Side-chain substitutions in an antibody against a Desulfobacteraceae monooxygenase family protein

The target is an antibiotic biosynthesis monooxygenase family protein from Desulfobacteraceae: MPVKVVIKRKFKNPDIPKISQMLVQARTNAMHEQGYISSETLRGCENPNEIVVLSMWEEKKDWDNFKDCSTRRELEAVFAEMLEAPAEAVVYRMGMGAP

The starting binder is an antibody Fv: VH: EVQLVESGGGLIQPGGSLRLSCAASGLKVQAYNYSWVRQAPGKGLEWVSVIHVDGSTYYADSVKGRFTISRDNSKNTLYLQMNSLRAEDTAVYYCARHFIPLISWGQGTLVTVSS VL: DIQMTQSPSSLSASVGDRVTITCQASQDISDYLNWYQQKPGKAPKLLIYDATRLKTGVPSRFSGSGSGTDFTFTISSLQPEDIATYYCQQYLDSPLTFGQGTRLEIK

A model of the two together, with the target as the first chain:
Amino acid sequence: MPVKVVIKRKFKNPDIPKISQMLVQARTNAMHEQGYISSETLRGCENPNEIVVLSMWEEKKDWDNFKDCSTRRELEAVFAEMLEAPAEAVVYRMGMGAP
Amino acid sequence: EVQLVESGGGLIQPGGSLRLSCAASGLKVQAYNYSWVRQAPGKGLEWVSVIHVDGSTYYADSVKGRFTISRDNSKNTLYLQMNSLRAEDTAVYYCARHFIPLISWGQGTLVTVSS
Amino acid sequence: DIQMTQSPSSLSASVGDRVTITCQASQDISDYLNWYQQKPGKAPKLLIYDATRLKTGVPSRFSGSGSGTDFTFTISSLQPEDIATYYCQQYLDSPLTFGQGTRLEIK
């Protein structure tokens, strides 16, 4: 059952070029993992310091494996220094159908 | 845990060839940019070469035409092929992983070019 | 290529002293600057990234400042284990380039 993961980050004082490079690295890391389907990066219209990444995975376990891998944790530690508060991550099932 | 381990250094005569390896673990080698950086005994750090995620490569002028950086994704390993070695190539060679803003290094492998 | 110029080339100081090392870039590199410590026979160890950010686990006596072309690395109170060579390094553009290094010794 495919899942969509929504990660919301609110940056203190965004250096957009640097943040963009970090998000590209995050996507590149994810692309080489089992079950990765796609991702999108969105920037808030009302608050441009808010950046949302939507990613899609074949199964929840594929996201759970990537979520905890060393390379993701390295990059998340760098993001953490730039955020107003911890990143918010929520996992959703795709569609309204049965599992 | 992410690790980079260089190997393949040794003693070689001028004009000889060596291939250095940088074995990566805890990551996918194709997901990052990598540099080789060298340090002659008692000297500073000198960039040698870079390979980007898209496969593009660049070299310092001092090594162009003699050195080739490459990677083998199936072995999760980065290489530096060094040909036509000269005494001034004597150095510890480090592989360095770029993941902006940070750079992480292996421990180095010594290449000595001497008669 | 972006050239990095460190000063001084060597420095001798007493335990407890405040130590300052400077680095100048040949063009504006914003805050794309790292500081490394290298002890003899070891690989360089990252201390400061993005000019001012202390890497996790690095003692708070180390700090960095600056933006653009002029950067400063400071040890607030020198300790015996801080004997090393220190390098600045820019990562704005390829090739990555380093300052020539500052060798720090205890008097």
């Amino acid at each position: 059952m495919p899942v969509k993961v929504v990660i919301k980050r609110k940056f203190k004082n965004p250096d957009i070029p640097k943040i963009s490079q970090m998000l590209v690295q995050a996507r590149t890391n994810a692309m080489h993992e089992q079950g990765y389907i796609s991702s999108e990066t969105l920037r808030g219209c009302e608050n441009p310091n808010e950046i949302v990444v939507l990613s899609m995975w074949e199964e929840k376990k594929d996201w759970d494996n990537f979520k905890d891998c060393s390379t993701r944790r390295e990059l998340e530690a760098v993001f953490a220094e730039m955020l107003e508060a911890p990143a918010e991550a929520v996992v959703y099932r795709m569609g309204m159908g049965a599992p | 845990e992410v690790q980079l381990v260089e190997s393949g250094g040794g003693l070689i005569q001028p004009g000889g060839s060596l291939r250095l390896s940088c074995a990566a673990s805890g990551l996918k080698v194709q997901a990052y940019n990598y540099s080789w950086v060298r340090q002659a005994p008692g000297k500073g750090l000198e960039w040698v070469s870079v390979i980007h995620v898209d496969g593009s490569t660049y070299y310092a002028d001092s090594v162009k035409g003699r050195f080739t950086i490459s990677r083998d994704n199936s072995k999760n390993t980065l290489y530096l092929q060094m040909n036509s070695l000269r005494a001034e190539d004597t150095a510890v060679y480090y592989c360095a992983r770029h993941f902006i803003p940070l750079i992480s290094w292996g421990q180095g492998t010594l290449v000595t070019v001497s008669s | 290529d972006i050239q990095m110029t460190q000063s001084p080339s060597s420095l001798s100081a007493s335990v407890g002293d405040r130590v300052t090392i400077t680095c100048q870039a040949s063009q504006d590199i914003s805050d794309y600057l790292n500081w490394y410590q290298q002890k003899p026979g070891k690989a360089p160890k990252l201390l400061i990234y993005d000019a001012t950010r202390l890497k996790t686990g690095v003692p708070s006596r180390f700090s960095g400042s600056g933006s653009g072309t002029d950067f400063t690395f400071t040890i607030s109170s020198l300790q015996p284990e801080d004997i090393a060579t220190y390098y600045c390094q820019q990562y704005l553009d390829s090739p990555l380039t380093f300052g020539q290094g500052t060798r720090l010794e205890i008097k």

Antibody residues carry H: (heavy) or L: (light) and are numbered sequentially along each chain. Target residues have no prefix, so H32 is a target histidine.

The site is mostly helical. The first heavy-chain binding loop, CDR-H1, lies against a polar stretch containing Q25, N29 and H32, while CDR-H3 reaches E74 and V78. The light chain meets the charged residues K18 and E81. All structures and binding effects here come from computed models of the complex and ratings of their interfaces, not from measurement.

Round 1. H:G26F + H:A31Q + H:Y58D ranks about level with the starting design, which remains the parent sequence, the best design so far. Glutamine keeps the alanine's backbone hydrogen bond to Q25, lies against N29 and H32, and adds hydrogen bonds to E33 and the N29 backbone. H:26 only grazes S70 and T71 either way, and H:58 makes no lasting contact. Extra contacts evidently do not guarantee a higher rank.

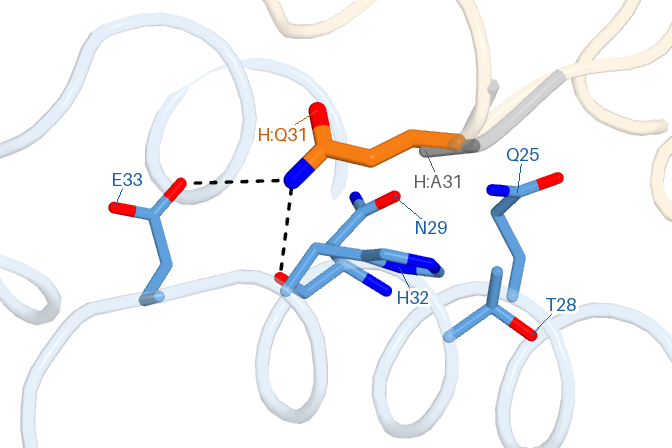
H:A31Q beside Q25, T28, N29, H32 and E33, with the old side chain gray, the new one orange and target residues blue. Here and below, any dashes link polar atoms that lie close in one sampled model; some don't hold up in repeat predictions, and the text doesn't count them.

Round 2. For H:L27A + H:A31Q + H:Y58D + L:Y49F, the predicted effect is positive, and this becomes the parent sequence. H:Q31 repeats its round 1 contacts, while H:27 and L:49 stay marginal. Elsewhere, H:K28 gains a salt bridge to E33 and L:R53 a hydrogen bond to the V78 backbone, as H:L102 leaves V78. A smaller H:27 may let the loop settle differently, but no single substitution can take the credit.

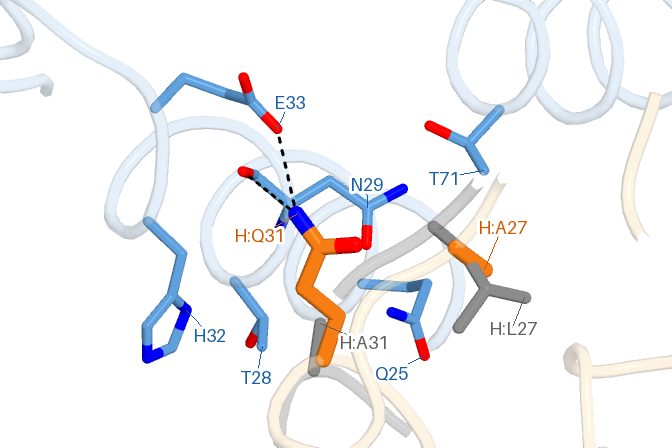
H:A31Q and H:L27A with Q25, T28, N29, H32, E33 and T71.

Round 3. With H:Y32T + H:F99I + L:Y32L, predicted affinity is much lower. H:Y32 rests on Q25 and T71 and hydrogen-bonds to N29, whereas threonine hardly reaches the target. H:F99 spans Q25, E74, L75 and V78, of which isoleucine keeps only E74. Leucine at L:32 loses K18. The smaller side chains probably cannot cover the surface that the aromatic rings do.

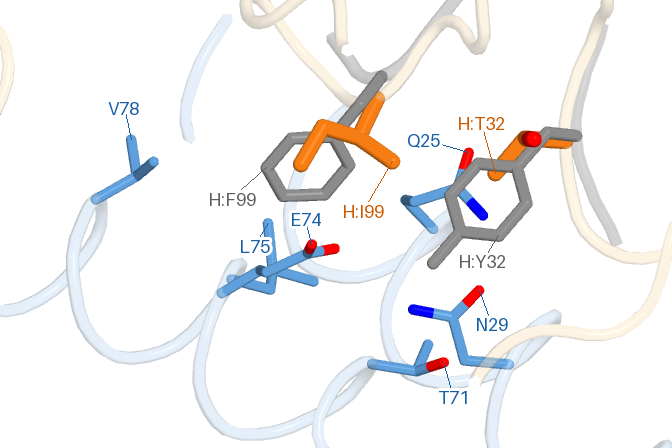
H:F99I and H:Y32T with Q25, N29, T71, E74, L75 and V78.

Round 4. H:Y32F + H:H98I + L:F49Y + L:R53T leaves the ranking essentially unchanged and is not kept. Phenylalanine lies against Q25 and N29 but lacks the hydroxyl for hydrogen bonding. Threonine gives up the L:R53 bond to V78 and its salt bridge with E81, while H:98 and L:49 make little or no contact. New packing by H:F99 and H:L102 may offset the losses.

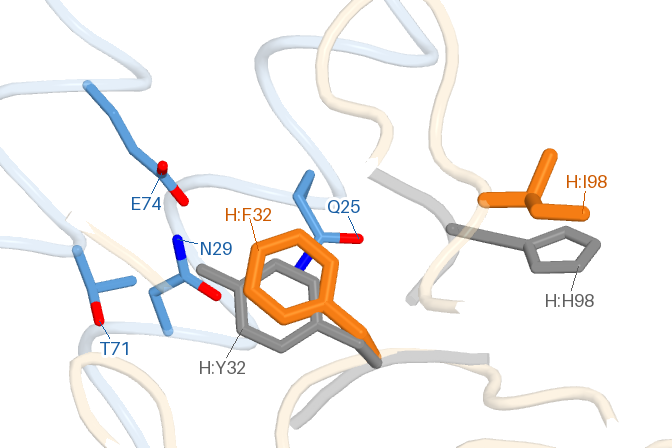
H:Y32F and H:H98I with Q25, N29, T71 and E74.

Round 5. H:P101A alone ranks higher and is carried forward. The proline only brushes V78 and the alanine has no stable contact, so the benefit seems indirect. H:I100 shifts from Q21 to V78, H:F99 reaches M22, and H:Y32 adds packing against N29. Proline restricts the backbone, and removing it plausibly lets CDR-H3 seat its hydrophobic residues better.

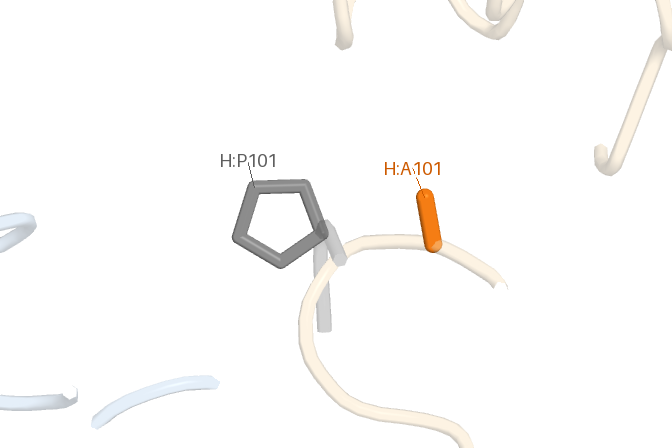
H:P101A, with the old binder laid onto the new pose and no target residue near enough to draw.

Round 6. H:A27L + H:Q31A + H:Y32F + H:N33D has a strongly negative predicted effect. Leucine gains T71 and alanine T28, but the glutamine's contacts with N29, H32 and E33 vanish, as does the tyrosine's hydrogen bond. H:K28 also releases H32 and E33, while H:33 stays out of contact. Since H:Y32F is tolerated in round 4, the wider loss of polar contacts is a likelier cause than the hydroxyl alone.

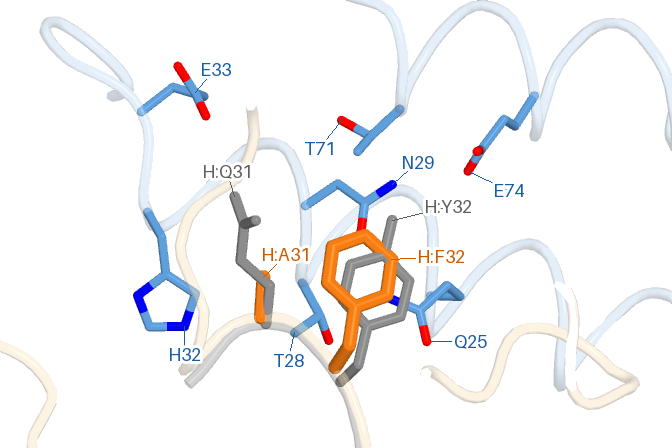
H:Q31A and H:Y32F with Q25, T28, N29, H32, E33, T71 and E74.

Round 7. H:A27L + H:K28H + H:F99R ranks far lower. The antibody cannot be placed reliably, so its new contacts are unknown. In the parent sequence, H:K28 pairs with E33, a job for which the shorter, mostly neutral histidine is poorly suited. H:F99 covers M22, L75 and V78, where burying an arginine's charge is probably costly.

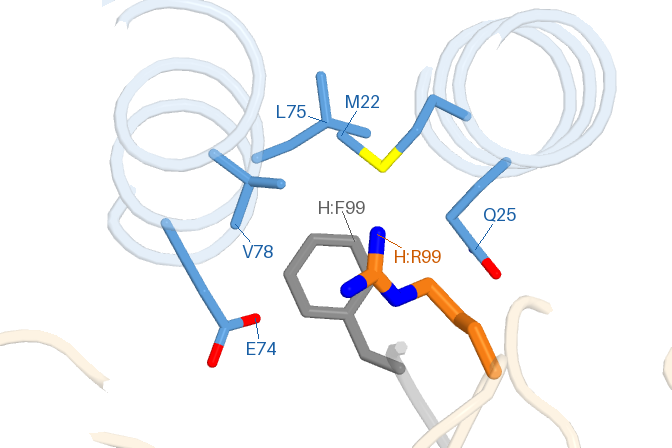
H:F99R laid onto the earlier design's pose, with M22, Q25, E74, L75 and V78.

Round 8. With H:G26F + H:Q31N + L:Y91S, predicted affinity is higher, giving a new parent sequence. Asparagine keeps the backbone bond to Q25 and trades the glutamine's reach to N29 and E33 for packing on T28 and a hydrogen bond to H32. H:F26 stays peripheral, and serine drops the tyrosine's faint contacts with K18 and Q21. The shorter amide may fit this helix better, although its effect is not isolated.

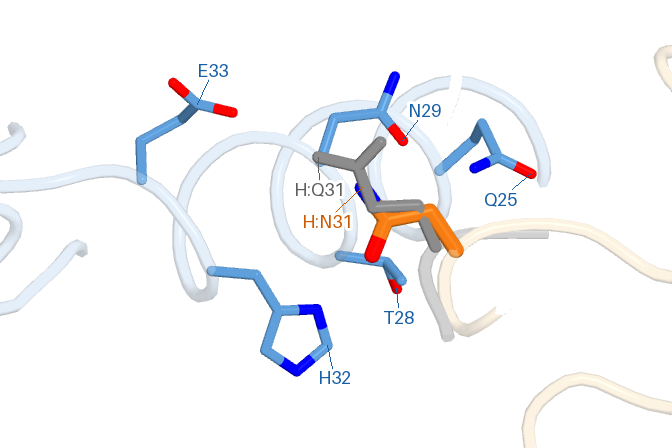
H:Q31N with Q25, T28, N29, H32 and E33.

Round 9. The predicted effect of H:F26L + H:A27V + L:R53K is neutral, so the parent sequence stands. H:26 remains at the rim, valine settles against T71, and H:F99 regains M22. Lysine keeps the arginine's charge but loses V78 and E81, merely skimming K18. As in round 4, the L:R53 contacts appear replaceable.

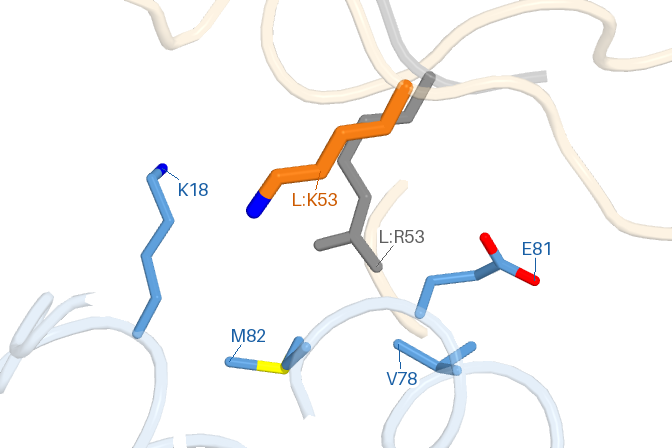
L:R53K with K18, V78, E81 and M82.

Round 10. H:F26T + H:A27L + H:Y32S + H:V53Q ranks far below the parent sequence, and no dependable binding geometry emerges. Of the residues replaced, only H:Y32 is firmly engaged, with Q25, N29 and T71; H:V53 just grazes T28. Serine offers a hydroxyl without the ring's reach or surface, which makes it a leading suspect.

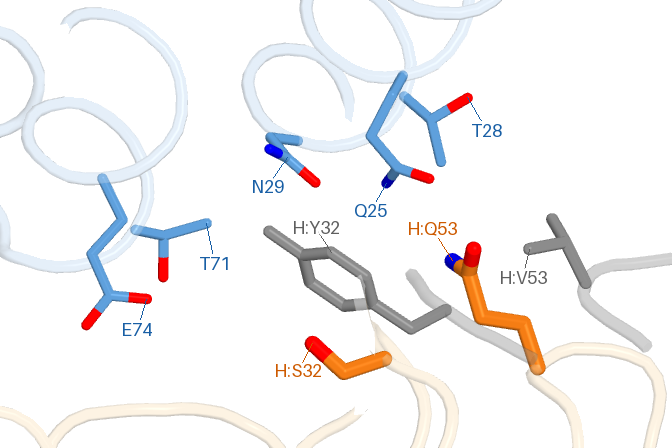
H:Y32S and H:V53Q with Q25, T28, N29, T71 and E74.

Round 11. H:N31L + H:Y32T + H:F99R sharply lowers predicted affinity and leaves the antibody's placement uncertain. Leucine cannot reproduce the asparagine's hydrogen bond to H32, and both rings that lie against Q25 are gone. The result echoes rounds 3 and 7, though the individual costs cannot be separated.

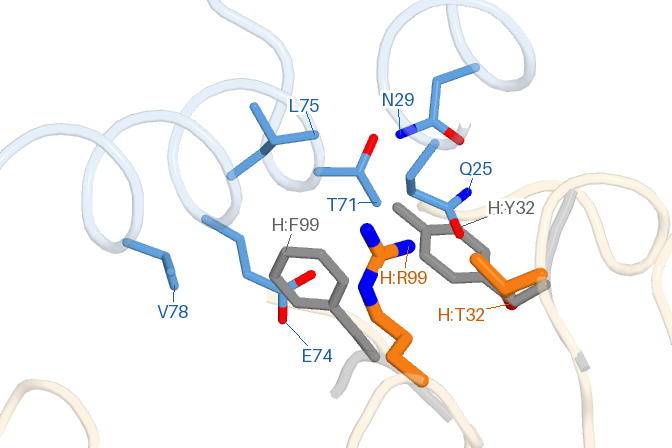
H:F99R and H:Y32T laid onto the earlier design's pose, with Q25, N29, T71, E74, L75 and V78.

Round 12. For H:A27L + H:N31A + H:Y32F + H:D58Y, the predicted effect is strongly negative, and the modelled complex is too uncertain to read. The substitutions remove the groups that hydrogen-bond to H32 and N29 and enlarge H:27; H:D58 has no stable contact to lose. The resemblance to round 6 suggests that keeping a ring at H:32 is not enough when the loop around it changes this way.

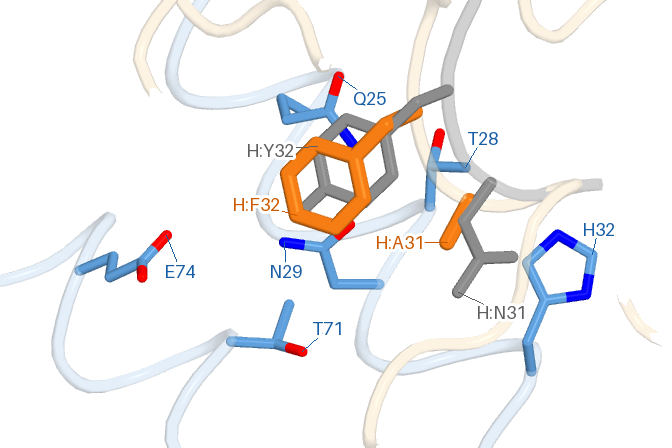
H:Y32F and H:N31A with Q25, T28, N29, H32, T71 and E74.

Round 13. H:Y32V + H:F99L + H:I100T + L:Y32D ranks much lower, with no trustworthy placement. The rings replaced in round 3 are removed again, and polar threonine takes over from the isoleucine on V78. Aspartate might pair with K18, but it also adds charge beside L:D31, already close to the acidic D15. Lost packing is a plausible explanation.

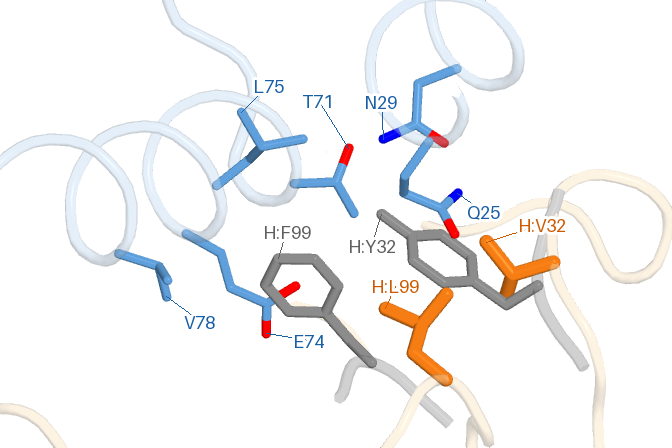
H:F99L and H:Y32V laid onto the earlier design's pose, with Q25, N29, T71, E74, L75 and V78.

Round 14. H:R97G by itself makes predicted affinity far lower, and the complex is no longer well defined. The arginine forms a salt bridge with E74, which glycine cannot supply. Here the loss belongs to one position. The missing charge pair is the likely reason, although glycine may also loosen the base of CDR-H3.

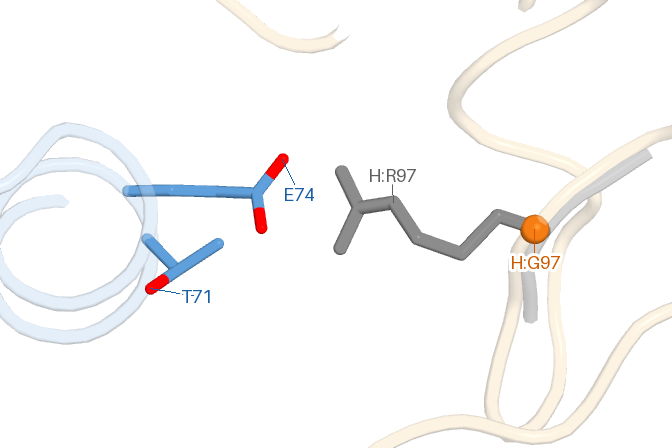
H:R97G laid onto the earlier design's pose, with T71 and E74.

Round 15. H:F26N + H:N31Y + H:Y32L + L:R53H has a large negative predicted effect, and its contacts cannot be assigned. Tyrosine may crowd the asparagine's place beside T28 and H32, while leucine lacks the ring and hydroxyl that engage N29. Other substitutions at H:26 and L:53 are tolerated, so suspicion falls mainly on H:31 and H:32.

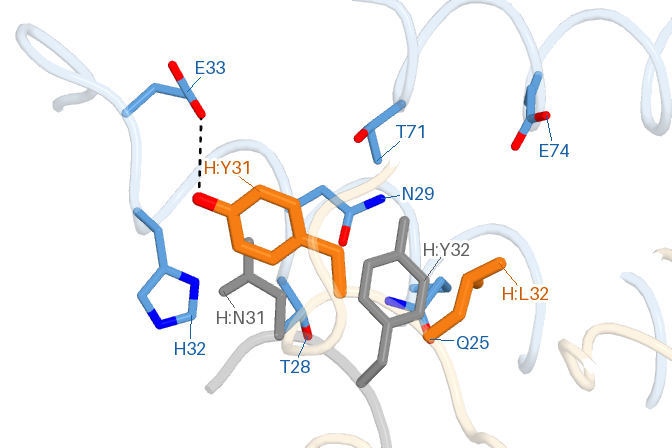
H:N31Y and H:Y32L with Q25, T28, N29, H32, E33, T71 and E74.

The best design overall comes from round 8. It carries H:G26F + H:L27A + H:A31N + H:Y58D + H:P101A + L:Y49F + L:Y91S, ranks far higher than the start, and has a confidently predicted interface.

Its sequence is: VH: EVQLVESGGGLIQPGGSLRLSCAASFAKVQNYNYSWVRQAPGKGLEWVSVIHVDGSTDYADSVKGRFTISRDNSKNTLYLQMNSLRAEDTAVYYCARHFIALISWGQGTLVTVSS VL: DIQMTQSPSSLSASVGDRVTITCQASQDISDYLNWYQQKPGKAPKLLIFDATRLKTGVPSRFSGSGSGTDFTFTISSLQPEDIATYYCQQSLDSPLTFGQGTRLEIK

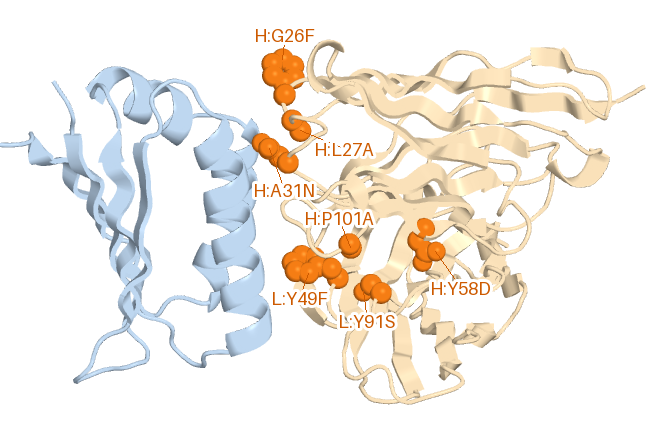
The final complex, with the target pale blue, the binder pale orange and side chains that differ from the start as orange spheres.

Against this target, the predictions favor arginine at H:97 to pair with E74, phenylalanine at H:99 across Q25, E74, L75 and V78, and an aromatic ring at H:32, where tyrosine also bonds to N29. They favor an amide at H:31 and lysine at H:28 for the polar patch around H32 and E33, and alanine over proline at H:101, beside the hydrophobic H:I100 on V78. In the light chain, the best model holds K18 with L:Y32 and the acidic L:D31 and L:D50, while L:53 appears more forgiving.

The predictions disfavor glycine at H:97 and combinations that put nonaromatic residues at H:32 or H:99, or that strip the hydrogen-bonding groups from both H:31 and H:32. Every return to leucine at H:27 also ranks far lower, though always alongside other substitutions. Only H:P101A and H:R97G are tested alone, so the other preferences are less certain.